# Pairing with a strand edge on a bacterial FeS-binding protein

How do you hold a surface that offers backbone hydrogen bonds, charges and hydrophobic side chains all side by side? That is the problem posed by our target, a bacterial FeS-binding protein. Its site combines an exposed strand, carrying both acidic and basic residues, with a neighbouring helix. A binder has to cover the nonpolar parts while finding partners for the polar groups it takes away from water.

Here is the target: MNVARTAVRLTFPGATVNDPVIYQIGKDYRVVTNIRRAELVEDTGWVELDLDGEPSEIDGALEYCKGRGITVEKLPH

And here is our starting minibinder, 85 residues long: SREREALEEFQETLQELREDARARNERFRIRIDGFNVEITLEDLNPENGGARVRTYVFSGSAGDQSSLEHYRDALLRFREIRRAQ

Predicted complex (target, then binder):
């Protein structure tokens, strides 16, 4: 009912080798994530996600990603 | 949920496979597009000459499985291939 869907591309910097960020946002925020497309070489590259959830939860998850040094780009639907 | 569990196992297995490739001096790449998972290993060992890149493709269907469950299962199947090598 209060669920929005936001499509984003996350781009990982070449030095990011930390814990799985996508799992972490699904764990810590009330969002459902789905991977549309991805290309990852070593620990860099990009992932395109759909995020379903309350707008404030989606925003929180995306700010978490930005705080980890990940570039976040919103995609057209 | 099924999707959250699939995501967790996907990410754990992906990390394991990246480390395994690194330990074997191979460059690991994964490309996902819809129900296709493509894994490419580039052999970085100079002794192997011309046998540089191996590609594995795991195709799925829309069946009863979500795309995340398919991605997780593809990685699990690839892990079994690697354990046999």
């Amino acid at each position: 009912m209060n669920v929005a869907r936001t499509a984003v591309r996350l781009t990982f910097p070449g030095a990011t080798v930390n814990d799985p960020v996508i799992y972490q946002i699904g764990k810590d925020y009330r969002v459902v994530t789905n991977i549309r497309r991805a290309e990852l070489v070593e620990d860099t590259g990009w992932v395109e996600l759909d995020l379903d959830g309350e707008p404030s939860e989606i925003d929180g998850a995306l700010e978490y990603c930005k705080g980890r040094g990940i570039t976040v780009e919103k995609l057209p639907h | 949920s099924r999707e959250r569990e699939a995501l967790e196992e996907f990410q754990e297995t992906l990390q394991e496979l990246r480390e395994d490739a690194r330990a074997r001096n191979e460059r690991f790449r994964i490309r996902i597009d819809g129900f296709n998972v493509e894994i490419t290993l580039e052999d970085l060992n100079p002794e192997n000459g011309g046998a540089r890149v191996r590609t594995y493709v795991f195709s799925g269907s829309a069946g009863d499985q979500s795309s995340l469950e398919h991605y997780r299962d593809a990685l699990l199947r690839f892990r079994e291939i690697r354990r046999a090598q």

However plausible they look, the structures and binding effects that follow are all computed, not measured.

Residues belong to the binder unless I assign them to the target. At the start, the binder's first strand pairs through F28, I30 and I32 with the backbone of target E42, L40 and A38. Its first helix lies against target P20, I22 and Y23, and its second helix meets target N34 and I35. Each design is made from the current lead, the best so far, and compared with it.

## R4Y

We begin in the first helix with R4Y, and predicted affinity stays about the same. Tyrosine keeps arginine's hydrogen bond to the backbone of target G26 and also rests against that residue. Elsewhere, R22 loses its salt bridge to target E42, and L68 eases off target I35. We keep the starting design.

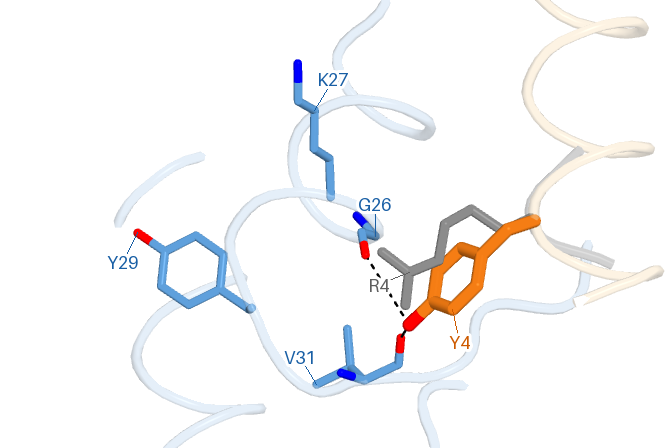
R4Y beside target G26, K27, Y29 and V31, with the old side chain in gray, the new one in orange and target residues in blue. Each close-up shows one of several predicted models, with close polar atoms joined by dashes; the description keeps to bonds found in a majority of the models.

## E3Q and E8R

Together, E3Q and E8R are predicted to improve binding. In the first helix, position 3 goes from no steady contact to grazing target V32, T33 and N34, while position 8 stays against target Y23. Removing acidic side chains may suit a site with several acids of its own, but we cannot credit either swap separately. This becomes the current lead.

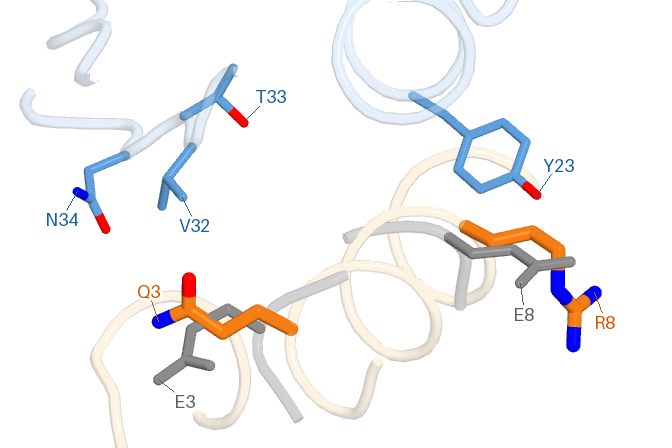
E3Q and E8R with target Y23, V32, T33 and N34.

## N45D

The loop swap N45D leaves predicted binding essentially unchanged. Neither side chain makes steady contact with the target, so the added charge is probably too remote to matter. N45 stays.

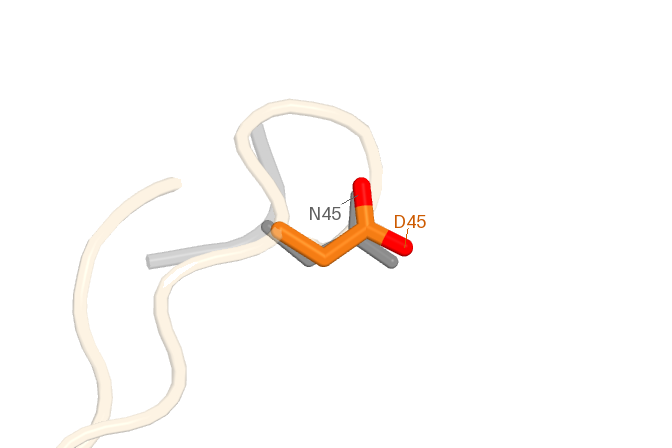
N45D, with no target residue near enough to draw.

## Q11I

With Q11I, predicted affinity is about level with the current lead. Glutamine, in the first helix, touches target P20 and hydrogen-bonds to the backbone of target Y23. Isoleucine keeps the packing but cannot make that bond, and R4 also loses touch with target Y23. This design seems to tolerate the losses, but we retain Q11.

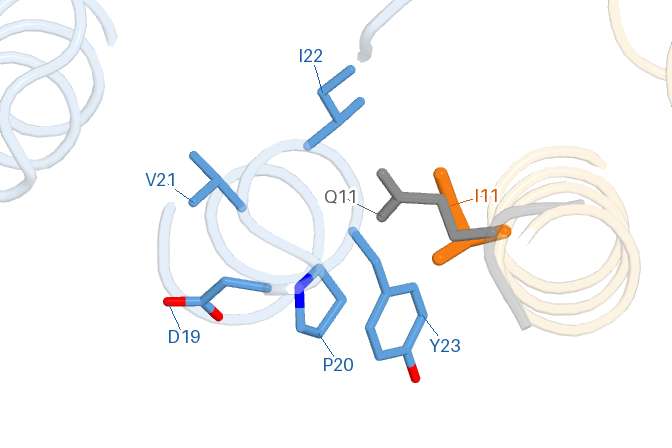
Q11I among target D19, P20, V21, I22 and Y23.

## R8K

R8K makes little difference to predicted binding. Lysine lies against target Y23 as arginine does, which suggests that the guanidinium group offers nothing special here. The current lead keeps R8.

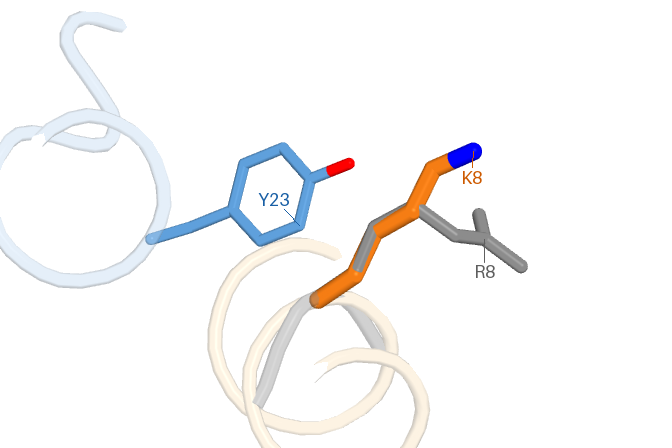
R8K next to target Y23.

## L68I

In the second helix we try L68I, and predicted affinity is higher. Both isomers only brush target I35, and F10 actually loses its packing against that residue, so the contacts do not explain the gain. We carry I68 forward.

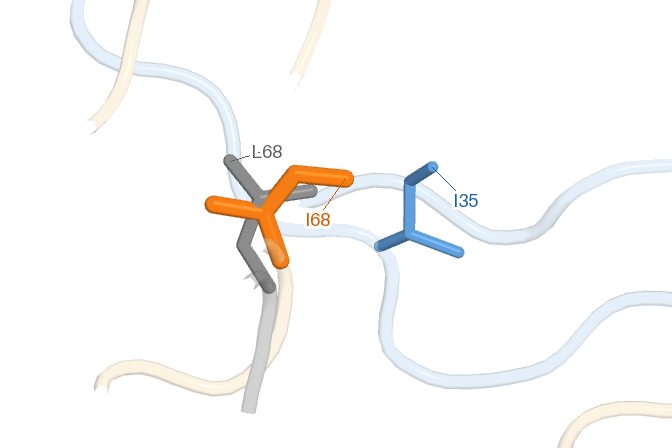
L68I beside target I35.

## R18M

R18M, in the first helix, is predicted to bind about as well as the current lead. Arginine rests on target E42 and hydrogen-bonds to its backbone. Methionine gives up the bond but lies against target V17, L40 and E42, perhaps an even trade. We stay with R18.

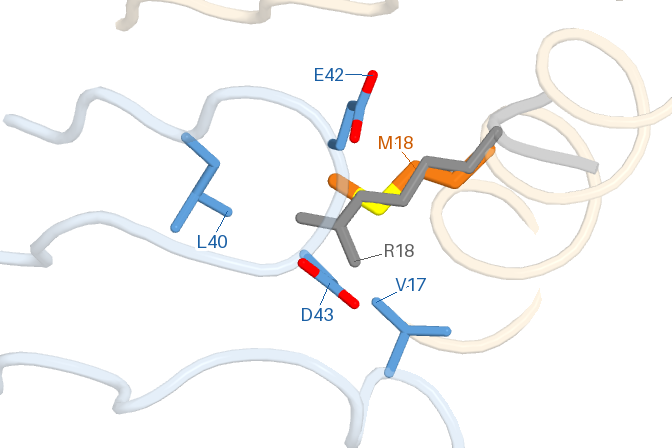
R18M with target V17, L40, E42 and D43.

## Q15P

Q15P is predicted to improve binding. That may surprise you, since proline usually strains a helix, and this one barely reaches target N18, which glutamine both touches and hydrogen-bonds to. But look elsewhere: Q11 now packs against target I22, R18 meets target D43, and R31 forms a salt bridge with target E39. Proline may adjust how the first helix sits, and it joins the current lead.

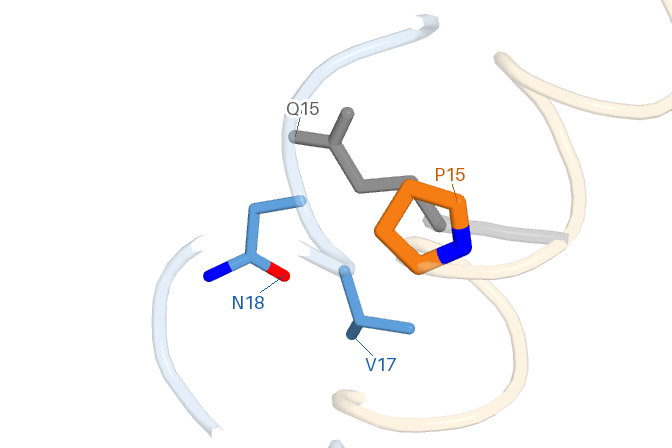
Q15P near target V17 and N18.

## L7F and R31Q

Combine L7F with R31Q, and predicted affinity is much lower. In the first helix, phenylalanine keeps leucine's contacts with target I22 and Y23 and extends to target T33 and I35. On the strand, glutamine replaces the salt bridge to target E39 with a hydrogen bond and packing. The ring may crowd the interface, or the charge may be missed; this design cannot tell us which. Neither swap is kept.

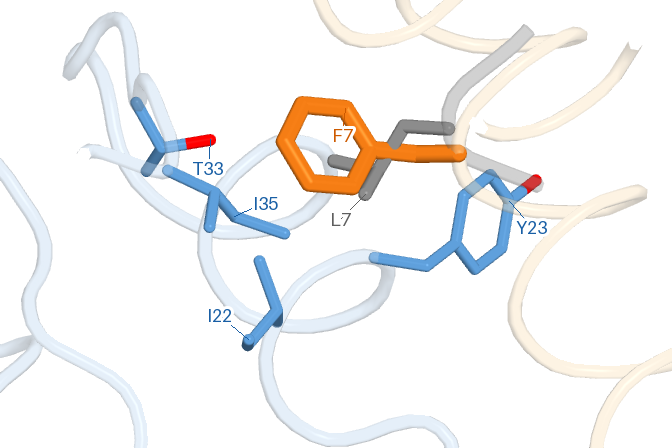
L7F among target I22, Y23, T33 and I35.

## R8V and F28R

The pair R8V and F28R is predicted to impair binding. Valine still touches target Y23, and position 28 still pairs with the backbone of target E42. Around them, new contacts appear, including a salt bridge from R27 to target E42, but R4, I30 and S67 lose their contacts with target Y23, L40 and N34, respectively. Either swap might unsettle the fit, and we drop both.

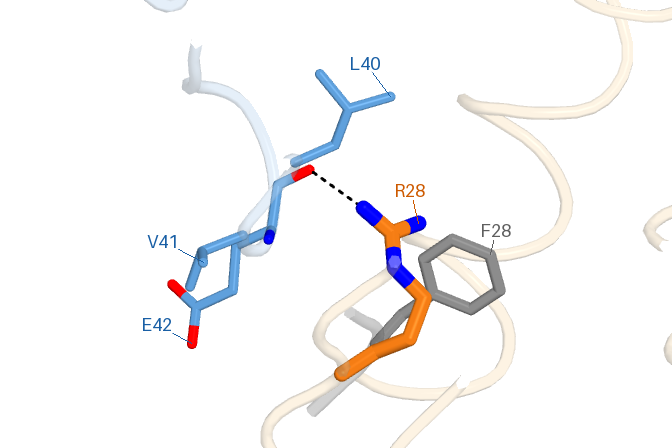
F28R alongside target L40, V41 and E42.

## Q11I and Y71W

Q11I with Y71W gives a far lower predicted affinity. Isoleucine sits against target P20 and Y23 but lacks glutamine's hydrogen bonds to the backbone of target I22 and Y23. In the second helix, tryptophan covers target I35 without tyrosine's bond to its backbone, and S67 loses its bond to target N34. Lost polar anchors are a plausible cause, though we cannot divide the blame. The current lead stands.

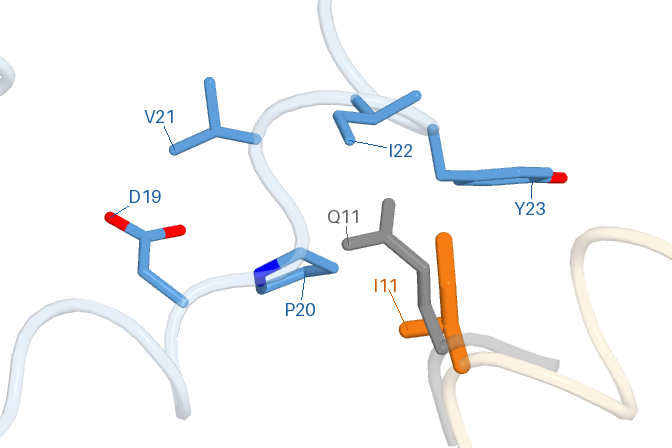
Q11I with target D19, P20, V21, I22 and Y23.

## I32L

On the pairing strand, I32L has little effect on predicted affinity. Leucine preserves both the packing and the backbone hydrogen bond with target A38, which may be why it is tolerated, even though Y71 loses its bond to target I35. We keep I32.

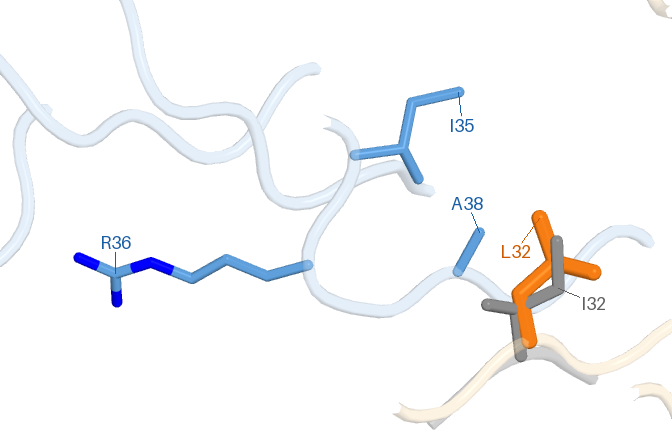
I32L near target I35, R36 and A38.

## E26D

Predicted binding holds steady with E26D. Either acid, on the first strand, only skims target E42. R31 loses its salt bridge to target E39 at no evident cost, hinting that this bridge is dispensable here. E26 remains.

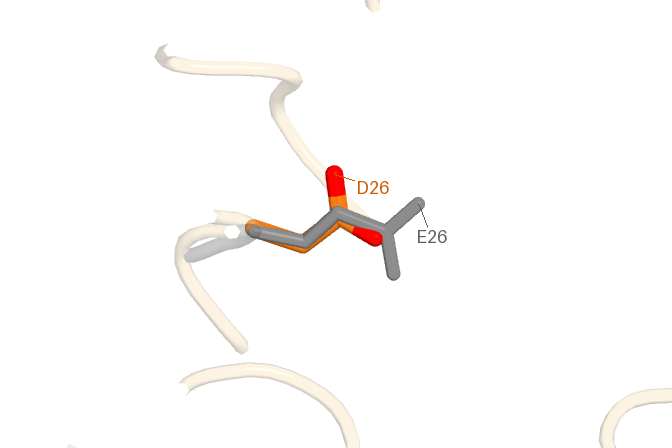
E26D, with no target residue close enough to show.

## R18H

R18H is predicted neither to improve nor to impair binding appreciably. In the current lead, arginine touches target V17, E42 and D43 and hydrogen-bonds to target N18. Histidine retains only the contact with target E42, although a new salt bridge from R27 to that residue may compensate. We set the swap aside.

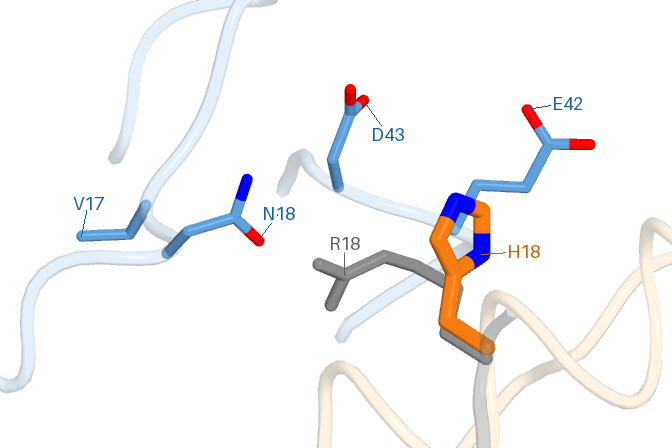
R18H facing target V17, N18, E42 and D43.

## R18L

What about R18L? Predicted affinity again hardly moves. Leucine keeps the packing against target V17, E42 and D43 without the hydrogen bond, while L14 and P15 settle against target V17 and N18, respectively. Position 18 apparently does not need a charge, but with no gain, arginine stays.

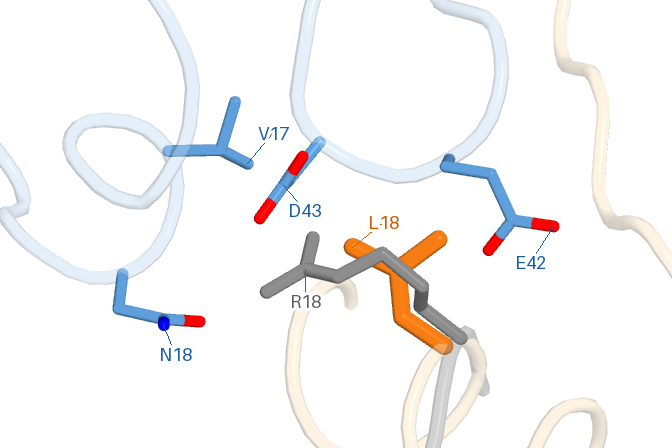
R18L facing target V17, N18, E42 and D43.

## R8L and R29K

With R8L and R29K, predicted affinity is higher. Leucine reaches target P20 as well as target Y23. Lysine preserves the salt bridge to target E39 and the contact with target V41, and now also packs along that glutamate. Better nonpolar coverage could explain the result, though neither swap is tested alone. Both enter the current lead.

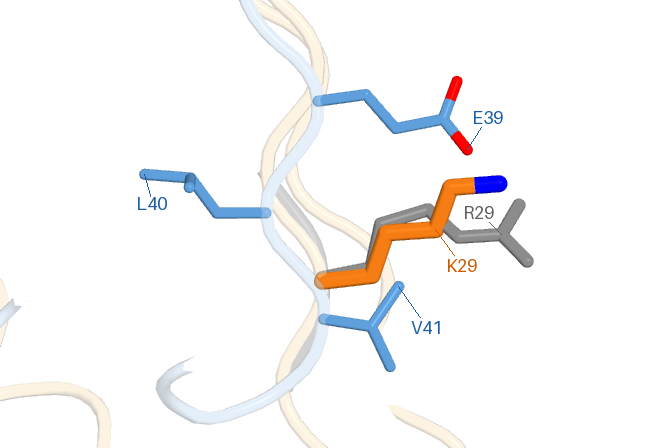
R29K beside target E39, L40 and V41.

## Q11I

Made on the current lead, Q11I is predicted to impair binding severely. Isoleucine touches target P20 and Y23, but gives up the packing against target I22 and the hydrogen bonds to the backbone of target I22 and Y23. L8 also slips off target P20, and R31 loses its bridge to target E39.

Recall that this swap is neutral in the earlier design, where Q11 does not yet engage target I22. Glutamine seems to matter more once it is so closely fitted, and we keep it.

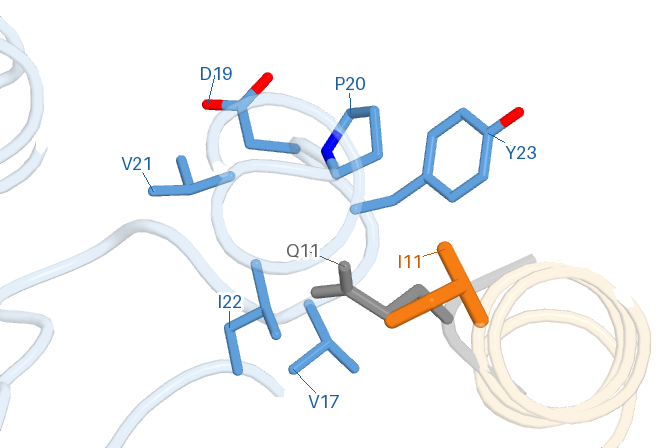
Q11I among target V17, D19, P20, V21, I22 and Y23.

## What this target wants

The best design overall is the one that adds R8L and R29K. Relative to the start it carries E3Q, E8L, Q15P, R29K and L68I. Its predicted affinity is much higher, and its interface is modelled with confidence.

Here is its sequence: SRQREALLEFQETLPELREDARARNERFKIRIDGFNVEITLEDLNPENGGARVRTYVFSGSAGDQSSIEHYRDALLRFREIRRAQ

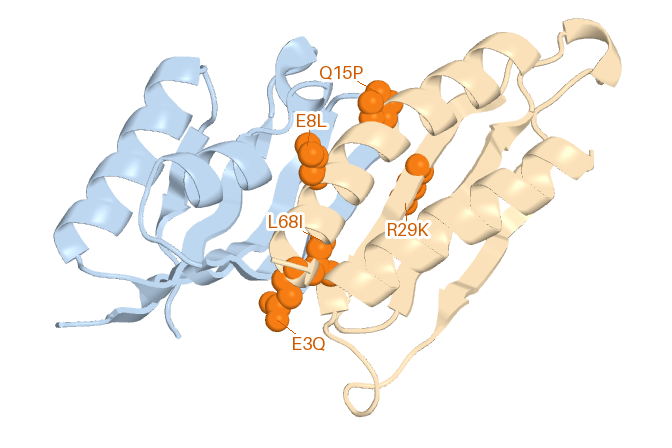
The whole final complex, with the target in pale blue, the binder in pale orange and side chains that differ from the start as orange spheres.

The predictions favor a binder that pairs with the target's strand, using the backbones of F28, I30, I32 and G34 against target E42, L40, A38 and R36. Aliphatic side chains at 30 and 32 supply packing, and basic ones at 29 and 31 meet target E39.

Against the target's P20, I22 and Y23, the favored design places leucines at 7 and 8, with a glutamine at 11 to bond to the backbone. F10 and Y71 cover target I35, while Y71 and S67 hydrogen-bond to target I35 and N34, respectively. Proline at 15 and isoleucine at 68 each improve predicted binding despite scant direct contact, and position 18 accepts varied side chains.

Above all, the predictions argue against trading a well-seated Q11 for isoleucine. They also disfavor L7F with R31Q, R8V with F28R, and Q11I with Y71W, each judged only as a pair. What they favor is nonpolar coverage that leaves the closely fitted polar anchors in place.